# Nanobody design review: a Sulfurovum OB domain

The target was a transport-associated OB type 1 domain-containing protein from Sulfurovum, possibly a single domain of it.

Target sequence: MSRIIATIKKIESIDSLNVVTFVANGSRLTMVSLELGEDISLGRSVTLSCKPTSVALAKPEILQDDMQMLLSYANQITVTITSIDKGRLLSSVLLRFGDATLEALIITASLERMGFEAGDTAVALIKVSDLSILEVLDA

Starting nanobody, numbered sequentially along the chain: QVQLVESGGGLVQAGGSLRLSCAASGFTFSIYGYAWYRQAPGKEREWVAAIDDNTGSTKYADSVKGRFTISRDNAKNTVYLQMNSLKPEDTAVYYCYVTSENEYWGQGTQVTVSA

Structure prediction before any mutation:
Amino acid sequence: MSRIIATIKKIESIDSLNVVTFVANGSRLTMVSLELGEDISLGRSVTLSCKPTSVALAKPEILQDDMQMLLSYANQITVTITSIDKGRLLSSVLLRFGDATLEALIITASLERMGFEAGDTAVALIKVSDLSILEVLDA
Amino acid sequence: QVQLVESGGGLVQAGGSLRLSCAASGFTFSIYGYAWYRQAPGKEREWVAAIDDNTGSTKYADSVKGRFTISRDNAKNTVYLQMNSLKPEDTAVYYCYVTSENEYWGQGTQVTVSA
């Protein structure tokens, strides 16, 4: 499980649906949840988590022009590839996002087609339903 | 151009009350909400209370629940922290936090609670 320290910036709610916006390492992250704990409020720091299988990678060229607008991912964060552990079918890609380390599990054929190497810039794509609050900090 | 001005800090005896104010000005975008943080000597800054601008919902840290009340005057873009039943443990610099398009911090106001 990848972990990201974030601050709660905005909470929007309709019925049981909660859309939470965070600031983490200078970027905005968005999570959706049907339940929020009593301690979830504006300005609080939290640890966010996501599974390695929930992290997709794109080439940094999607940051140009209107390319980001073509994807439904609300979370499109710039990362640096720090290492690649290449398996026969599945590869583990370690990513740096500010002071956080993330992992992406990518089919090896896809990784090879994309031509990623350690040191490269990439864009991590994470669905709003694939982020969760692991714990509230400073409670 | 964004400006946060905290006031209302000072010295008070245990069991006393203080009311902090934070006047926010210079915003061109909607404010999402307000929070108060505090930092005691030698400790990390801790979250104290928040008010959501959309819903008016208020939340409090367990250490202040029942003693502190956060409120807002929408017409003045001013947030308040009413602090009752003050304890020496409440001694800290109190910071106003405002979230909007960006995040903004006040300069802080000292609260000192003597035994």
């Amino acid at each position: 499980m990848s972990r990201i320290i974030a601050t709660i910036k905005k909470i929007e709610s309709i019925d049981s649906l909660n859309v939470v916006t965070f600031v983490a390492n200078g970027s905005r992250l968005t999570m959706v949840s049907l339940e929020l704990g009593e301690d979830i409020s504006l300005g609080r720091s939290v640890t966010l988590s996501c599974k390695p299988t929930s992290v997709a990678l794109a080439k940094p060229e999607i940051l140009q022009d209107d390319m980001q607008m073509l994807l439904s991912y609300a979370n499109q964060i710039t990362v640096t590839i720090t290492s690649i552990d290449k398996g026969r079918l599945l590869s583990s890609v370690l990513l740096r996002f500010g002071d956080a380390t993330l992992e992406a599990l990518i089919i090896t054929a896809s990784l090879e087609r994309m031509g990623f190497e350690a040191g490269d810039t990439a864009v991590a794509l994470i669905k709003v339903s694939d982020l969760s609050i692991l714990e509230v900090l400073d409670a | 151009q964004v400006q946060l001005v905290e006031s209302g800090g000072g010295l008070v005896q245990a069991g006393g009350s203080l009311r902090l104010s934070c006047a926010a000005s210079g915003f061109t975008f909607s404010i999402y909400g307000y929070a108060w943080y505090r930092q005691a000597p030698g400790k990390e800054r801790e979250w104290v209370a928040a008010i959501d601008d959309n819903t008016g919902s208020t939340k409090y840290a367990d250490s202040v629940k029942g003693r502190f009340t956060i409120s807002r005057d929408n017409a003045k873009n001013t947030v308040y922290l009413q602090m009752n039943s003050l304890k020496p443990e409440d001694t800290a610099v109190y910071y106003c936090y405002v979230t909007s398009e960006n995040e903004y911090w006040g300069q802080g106001t000292q609260v000192t609670v003597s035994a």

The site comprised target strand residues Ile8 to Ser13, Val23, Arg28, Gly43 and Arg44, with Ser41, Leu42 and Asp138 in loops. The nanobody's CDR1 and CDR3 met target Lys9, CDR2 lay against target Leu42, and framework Tyr37 and Trp47 hydrogen-bonded to the backbone of target Gly43 and Leu42, respectively.

All structures and binding effects here came from computation, not experiment. Each candidate carried substitutions in the nanobody and was compared with the parent sequence, meaning the best design up to that point.

## 1. Position 52

Changing aspartate 52 to asparagine in CDR2 made predicted binding stronger. Asp52 had packed against target Leu42; Asn52 kept that contact and added a hydrogen bond to the backbone of target Ile11. An amide can donate a hydrogen bond where a carboxylate cannot, and probably sat more comfortably beside leucine. This candidate became the parent sequence.

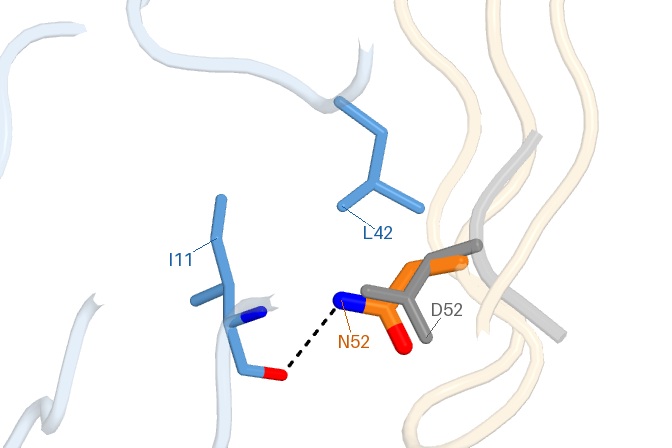
Aspartate 52 to asparagine near target Ile11 and Leu42, with the old side chain gray, the new one orange and target residues blue. Throughout, dashed lines are the polar contacts of just the one model drawn; the discussion ignores those that don't recur across predictions.

## 2. Positions 35 and 101

With alanine 35 to proline in CDR1 and glutamate 101 to arginine in CDR3, computed binding went down sharply. Ala35 had grazed target Leu42, while Glu101 had formed a salt bridge with target Arg28. No reliable bound structure emerged. Proline may have distorted the backbone, or arginine may have repelled Arg28; neither substitution was kept.

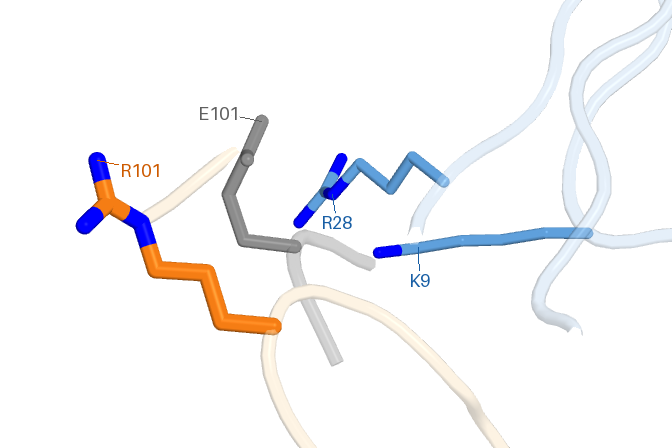
Glutamate 101 to arginine, overlaid on the earlier pose, with target Lys9 and Arg28.

## 3. Positions 32 and 59

The candidate combining tyrosine 32 to tryptophan in CDR1 and lysine 59 to glycine in CDR2 came out ahead in the prediction. Trp32 retained packing against target Lys9 and Lys10 and also reached Arg28, plausibly because its broader ring covered more of these long side chains. Gly59 gave up a hydrogen bond to the backbone of target Glu38 and most contact with Ser41. Nanobody Tyr97 and Ser100 also lost contacts. Both substitutions were carried forward, their separate contributions unresolved.

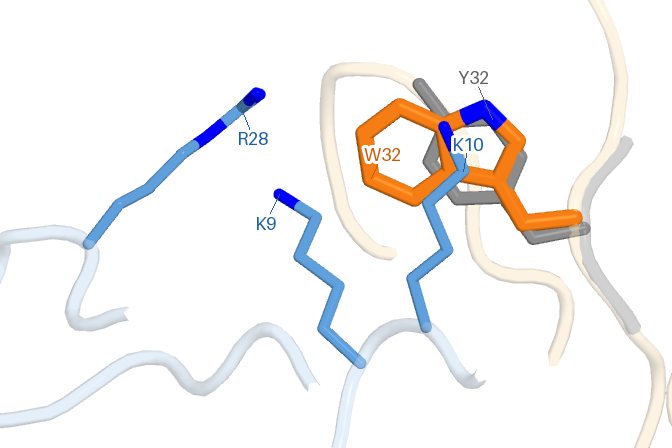
Tyrosine 32 to tryptophan beside target Lys9, Lys10 and Arg28.

## 4. Position 97

For tyrosine 97 to tryptophan in CDR3, the predicted effect was positive. Tyr97 had only brushed target Thr7, Ile8 and Gly43, whereas Trp97 packed against Leu42 and Gly43. The larger ring probably suited the flat surface left by glycine and the hydrophobic leucine beside it. Trp97 joined the parent sequence.

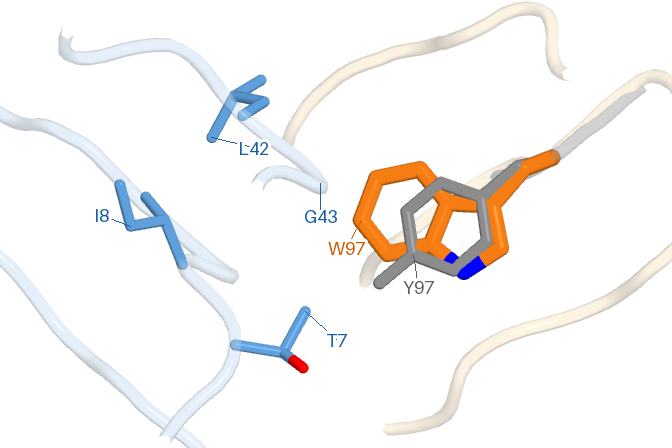
Tyrosine 97 to tryptophan with target Thr7, Ile8, Leu42 and Gly43.

## 5. Position 33

Substituting glycine 33 to threonine in CDR1 left predicted binding much weaker. Gly33 had lightly touched target Leu42, and the candidate could not be placed confidently on the target. A branched side chain may have crowded the interface or disturbed a backbone shape that needed glycine, which was retained.

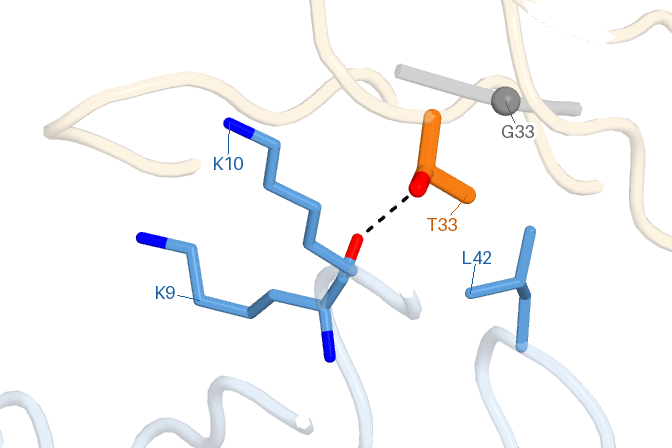
Glycine 33 to threonine near target Lys9, Lys10 and Leu42.

## 6. Position 100

Serine 100 to alanine in CDR3 was inferior by the score and was dropped. Ser100 had made only glancing contact with target Lys9, as Ala100 did with Lys9 and Arg28. Nanobody Asn52 and Asn54 actually gained hydrogen bonds to the target, so the contacts did not explain the decline.

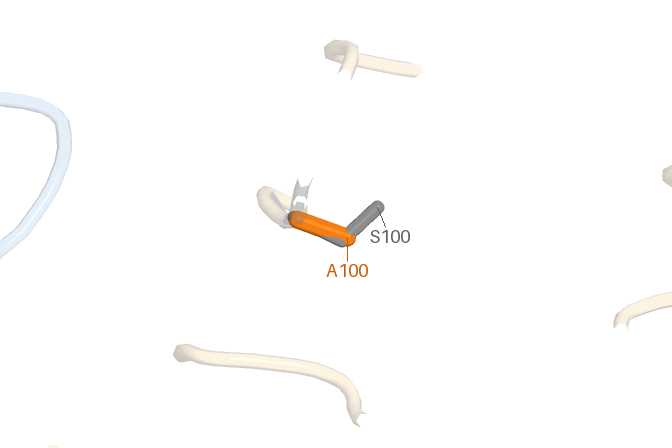
Serine 100 to alanine, with no target residue close enough to be drawn.

## 7. Position 103

Computed binding fell steeply with glutamate 103 to tryptophan in CDR3. Glu103 had only skimmed target Lys9 in the parent sequence, while Trp103 packed against Lys9 and Val23. That packing apparently could not replace a negative charge near the lysine, with which Glu103 had formed a salt bridge in the starting design. Glutamate stayed.

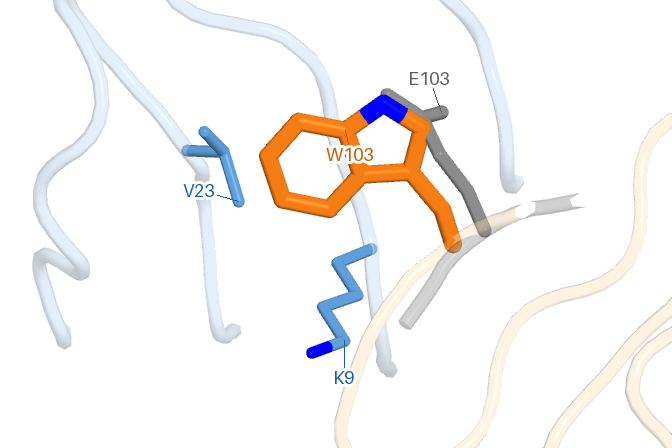
Glutamate 103 to tryptophan beside target Lys9 and Val23.

## 8. Position 97

The candidate with tryptophan 97 to threonine finished far behind in the prediction and was set aside. Trp97 had covered target Leu42 and Gly43; with Thr97, the binding arrangement became uncertain. Threonine was probably too short to span that surface.

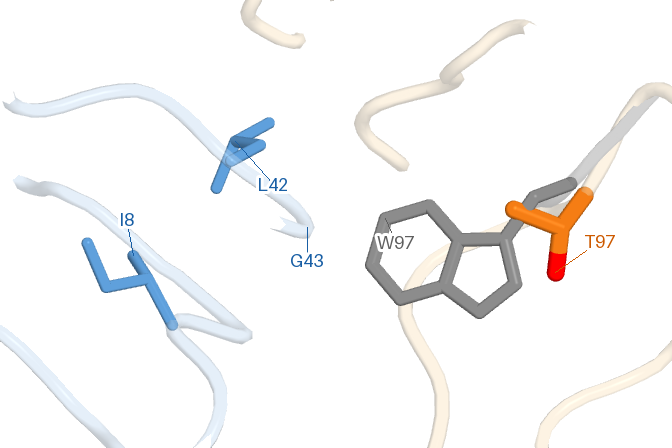
Tryptophan 97 to threonine, overlaid on the earlier pose, with target Ile8, Leu42 and Gly43.

## 9. Positions 50 and 97

Pairing alanine 50 to isoleucine in CDR2 with tryptophan 97 to serine had a strongly negative predicted effect. Both original residues had packed on target Leu42, and no dependable complex was modelled without them. Losing the ring could have sufficed, as candidate 8 suggested, so isoleucine's effect remained unknown. The parent sequence stood.

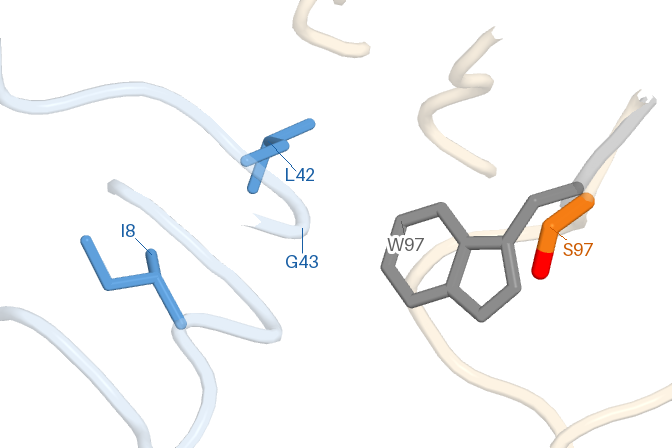
Tryptophan 97 to serine, overlaid on the earlier pose, with target Ile8, Leu42 and Gly43.

## 10. Positions 32 and 100

Tryptophan 32 to glycine together with serine 100 to leucine weakened predicted binding. Gly32 surrendered the packing on target Lys9 and Lys10 and merely grazed Leu42, while Leu100, like serine, hardly touched Lys9. Nanobody Glu101 also lost its salt bridge to target Arg28. Uncovering the lysines was a plausible cause, though not an isolated one, and the pair was discarded.

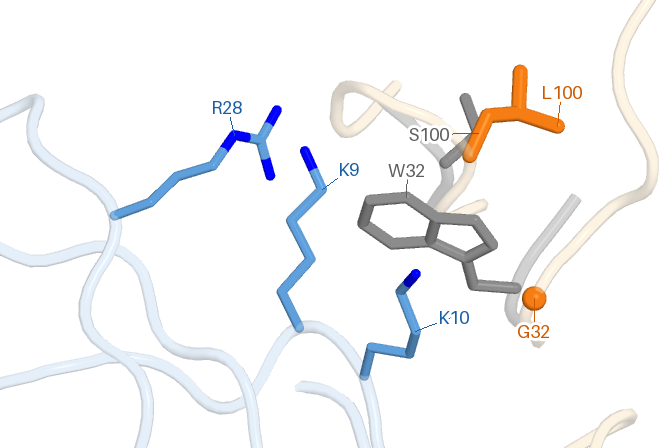
Tryptophan 32 to glycine and serine 100 to leucine, with target Lys9, Lys10 and Arg28.

## 11. Position 32

Reverting tryptophan 32 to tyrosine was far inferior by the score. Unlike Trp32, Tyr32 held no stable contact with target Lys9 or Lys10. Nanobody Asn52 lost its packing on target Leu42, and Thr99 and Glu101 lost hydrogen bonds to Lys9. Tyrosine had packed well in the starting design, so its fit apparently depended on the substitutions made since. Trp32 remained.

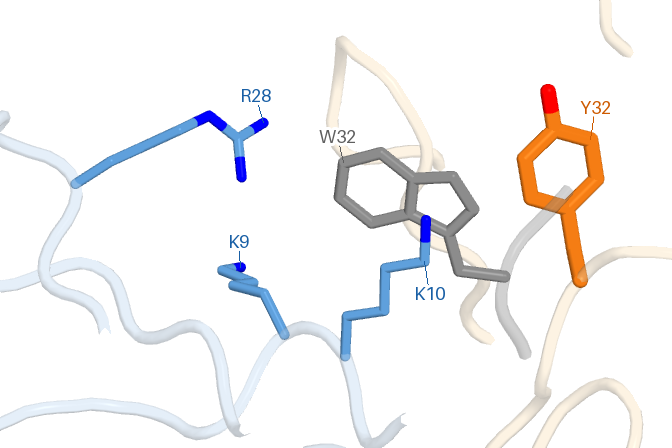
Tryptophan 32 to tyrosine near target Lys9, Lys10 and Arg28.

## 12. Positions 33 and 35

With glycine 33 to leucine and alanine 35 to serine, computed binding went down heavily. Both original residues had sat at the edge of target Leu42, and the candidate yielded no trustworthy pose. This fitted the crowding at position 33 inferred from candidate 5, although serine could have contributed. Neither was adopted.

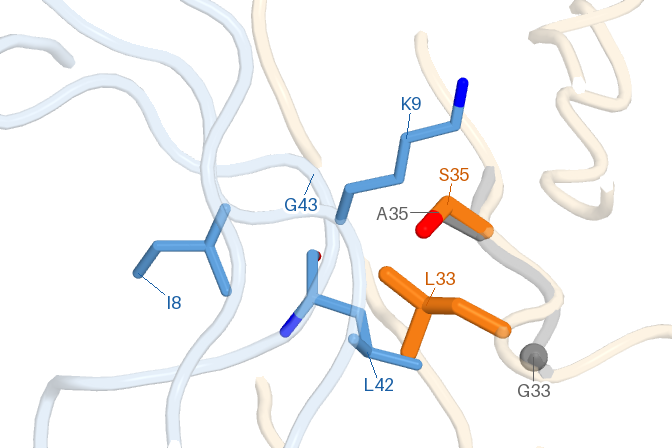
Glycine 33 to leucine and alanine 35 to serine, overlaid on the earlier pose, with target Ile8, Lys9, Leu42 and Gly43.

## 13. Positions 34 and 100

Tyrosine 34 to glutamate in CDR1 plus serine 100 to threonine left predicted binding about level. Glu34 lost tyrosine's faint contact with target Leu42, and Thr100 stayed marginal to Lys9. Nanobody Thr99 shifted its hydrogen bond from that lysine's backbone to its side chain, while Glu101 lost its bond to the same lysine. Both substituted positions seemed peripheral, and the parent sequence was unchanged.

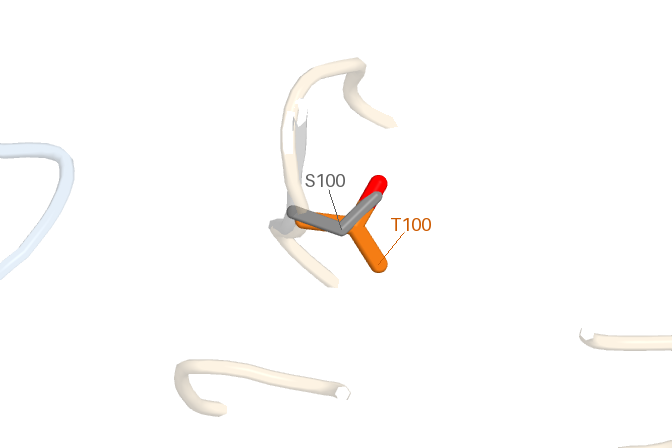
Serine 100 to threonine, with no target residue near enough to appear.

## 14. Positions 32 and 99

Tryptophan 32 to aspartate, combined with threonine 99 to serine in CDR3, was superior by the score. Asp32 replaced ring packing on target Lys9 with a salt bridge and still packed against Lys10. Ser99 preserved threonine's packing and backbone hydrogen bond at Lys9 and also bonded to its side chain. Nanobody Asn102 gained a hydrogen bond to target Arg28, while Glu101 lost its salt bridge there and its bond to Lys9. Closer polar pairing with the lysine probably helped, though neither substitution could be credited alone. Both entered the parent sequence.

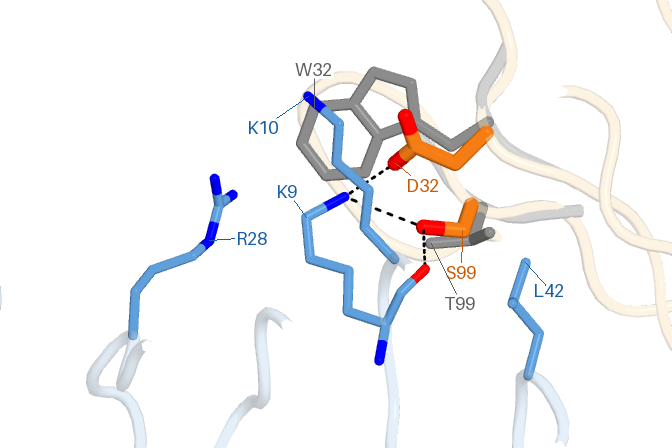
Tryptophan 32 to aspartate and threonine 99 to serine, with target Lys9, Lys10, Arg28 and Leu42.

## 15. Position 97

After tryptophan 97 to leucine, predicted binding was far weaker. Leu97 scarcely reached target Leu42 and left Gly43 uncovered. Nanobody Asp32 gained a salt bridge to target Lys10 and Ser99 packed on Leu42, but Asn52, Ser99 and Asn102 each lost other contacts. Hydrophobicity without a broad ring was apparently insufficient, and Trp97 was kept.

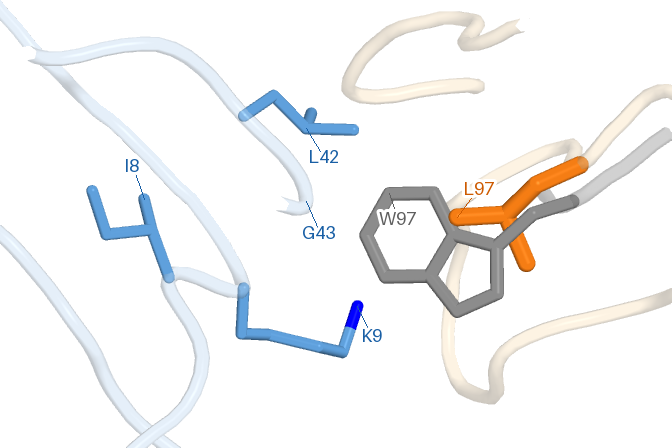
Tryptophan 97 to leucine with target Ile8, Lys9, Leu42 and Gly43.

## The best design and what the target favored

Candidate 14 was the best overall, far ahead of the start in the prediction and with a confidently modelled interface. It differed by Asp32, Asn52, Gly59, Trp97 and Ser99.

Final sequence: QVQLVESGGGLVQAGGSLRLSCAASGFTFSIDGYAWYRQAPGKEREWVAAINDNTGSTGYADSVKGRFTISRDNAKNTVYLQMNSLKPEDTAVYYCWVSSENEYWGQGTQVTVSA

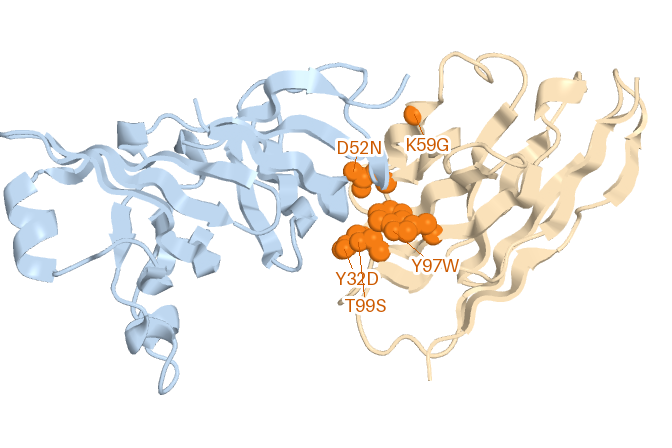
The final complex, with the target pale blue, the nanobody pale orange and side chains differing from the start as orange spheres.

Around target Leu42 and Gly43, the predictions favored a large aromatic at nanobody position 97, best of all tryptophan, and an amide at 52 that could reach the backbone of target Ile11. Nanobody Tyr37, Trp47 and Ala50 completed this patch, though none was varied alone.

Around target Lys9, Lys10 and Arg28, they favored acidic and small polar partners: Asp32 together with Ser99, supported by Ser100, Glu101, Asn102 and Glu103. Tryptophan also served at 32, where keeping contact with the lysines seemed to matter most.

The predictions argued against side chains at 33, small or aliphatic residues at 97, alanine at 100 and tryptophan in place of the acid at 103. Proline at 35 and arginine at 101 were disfavored as a pair.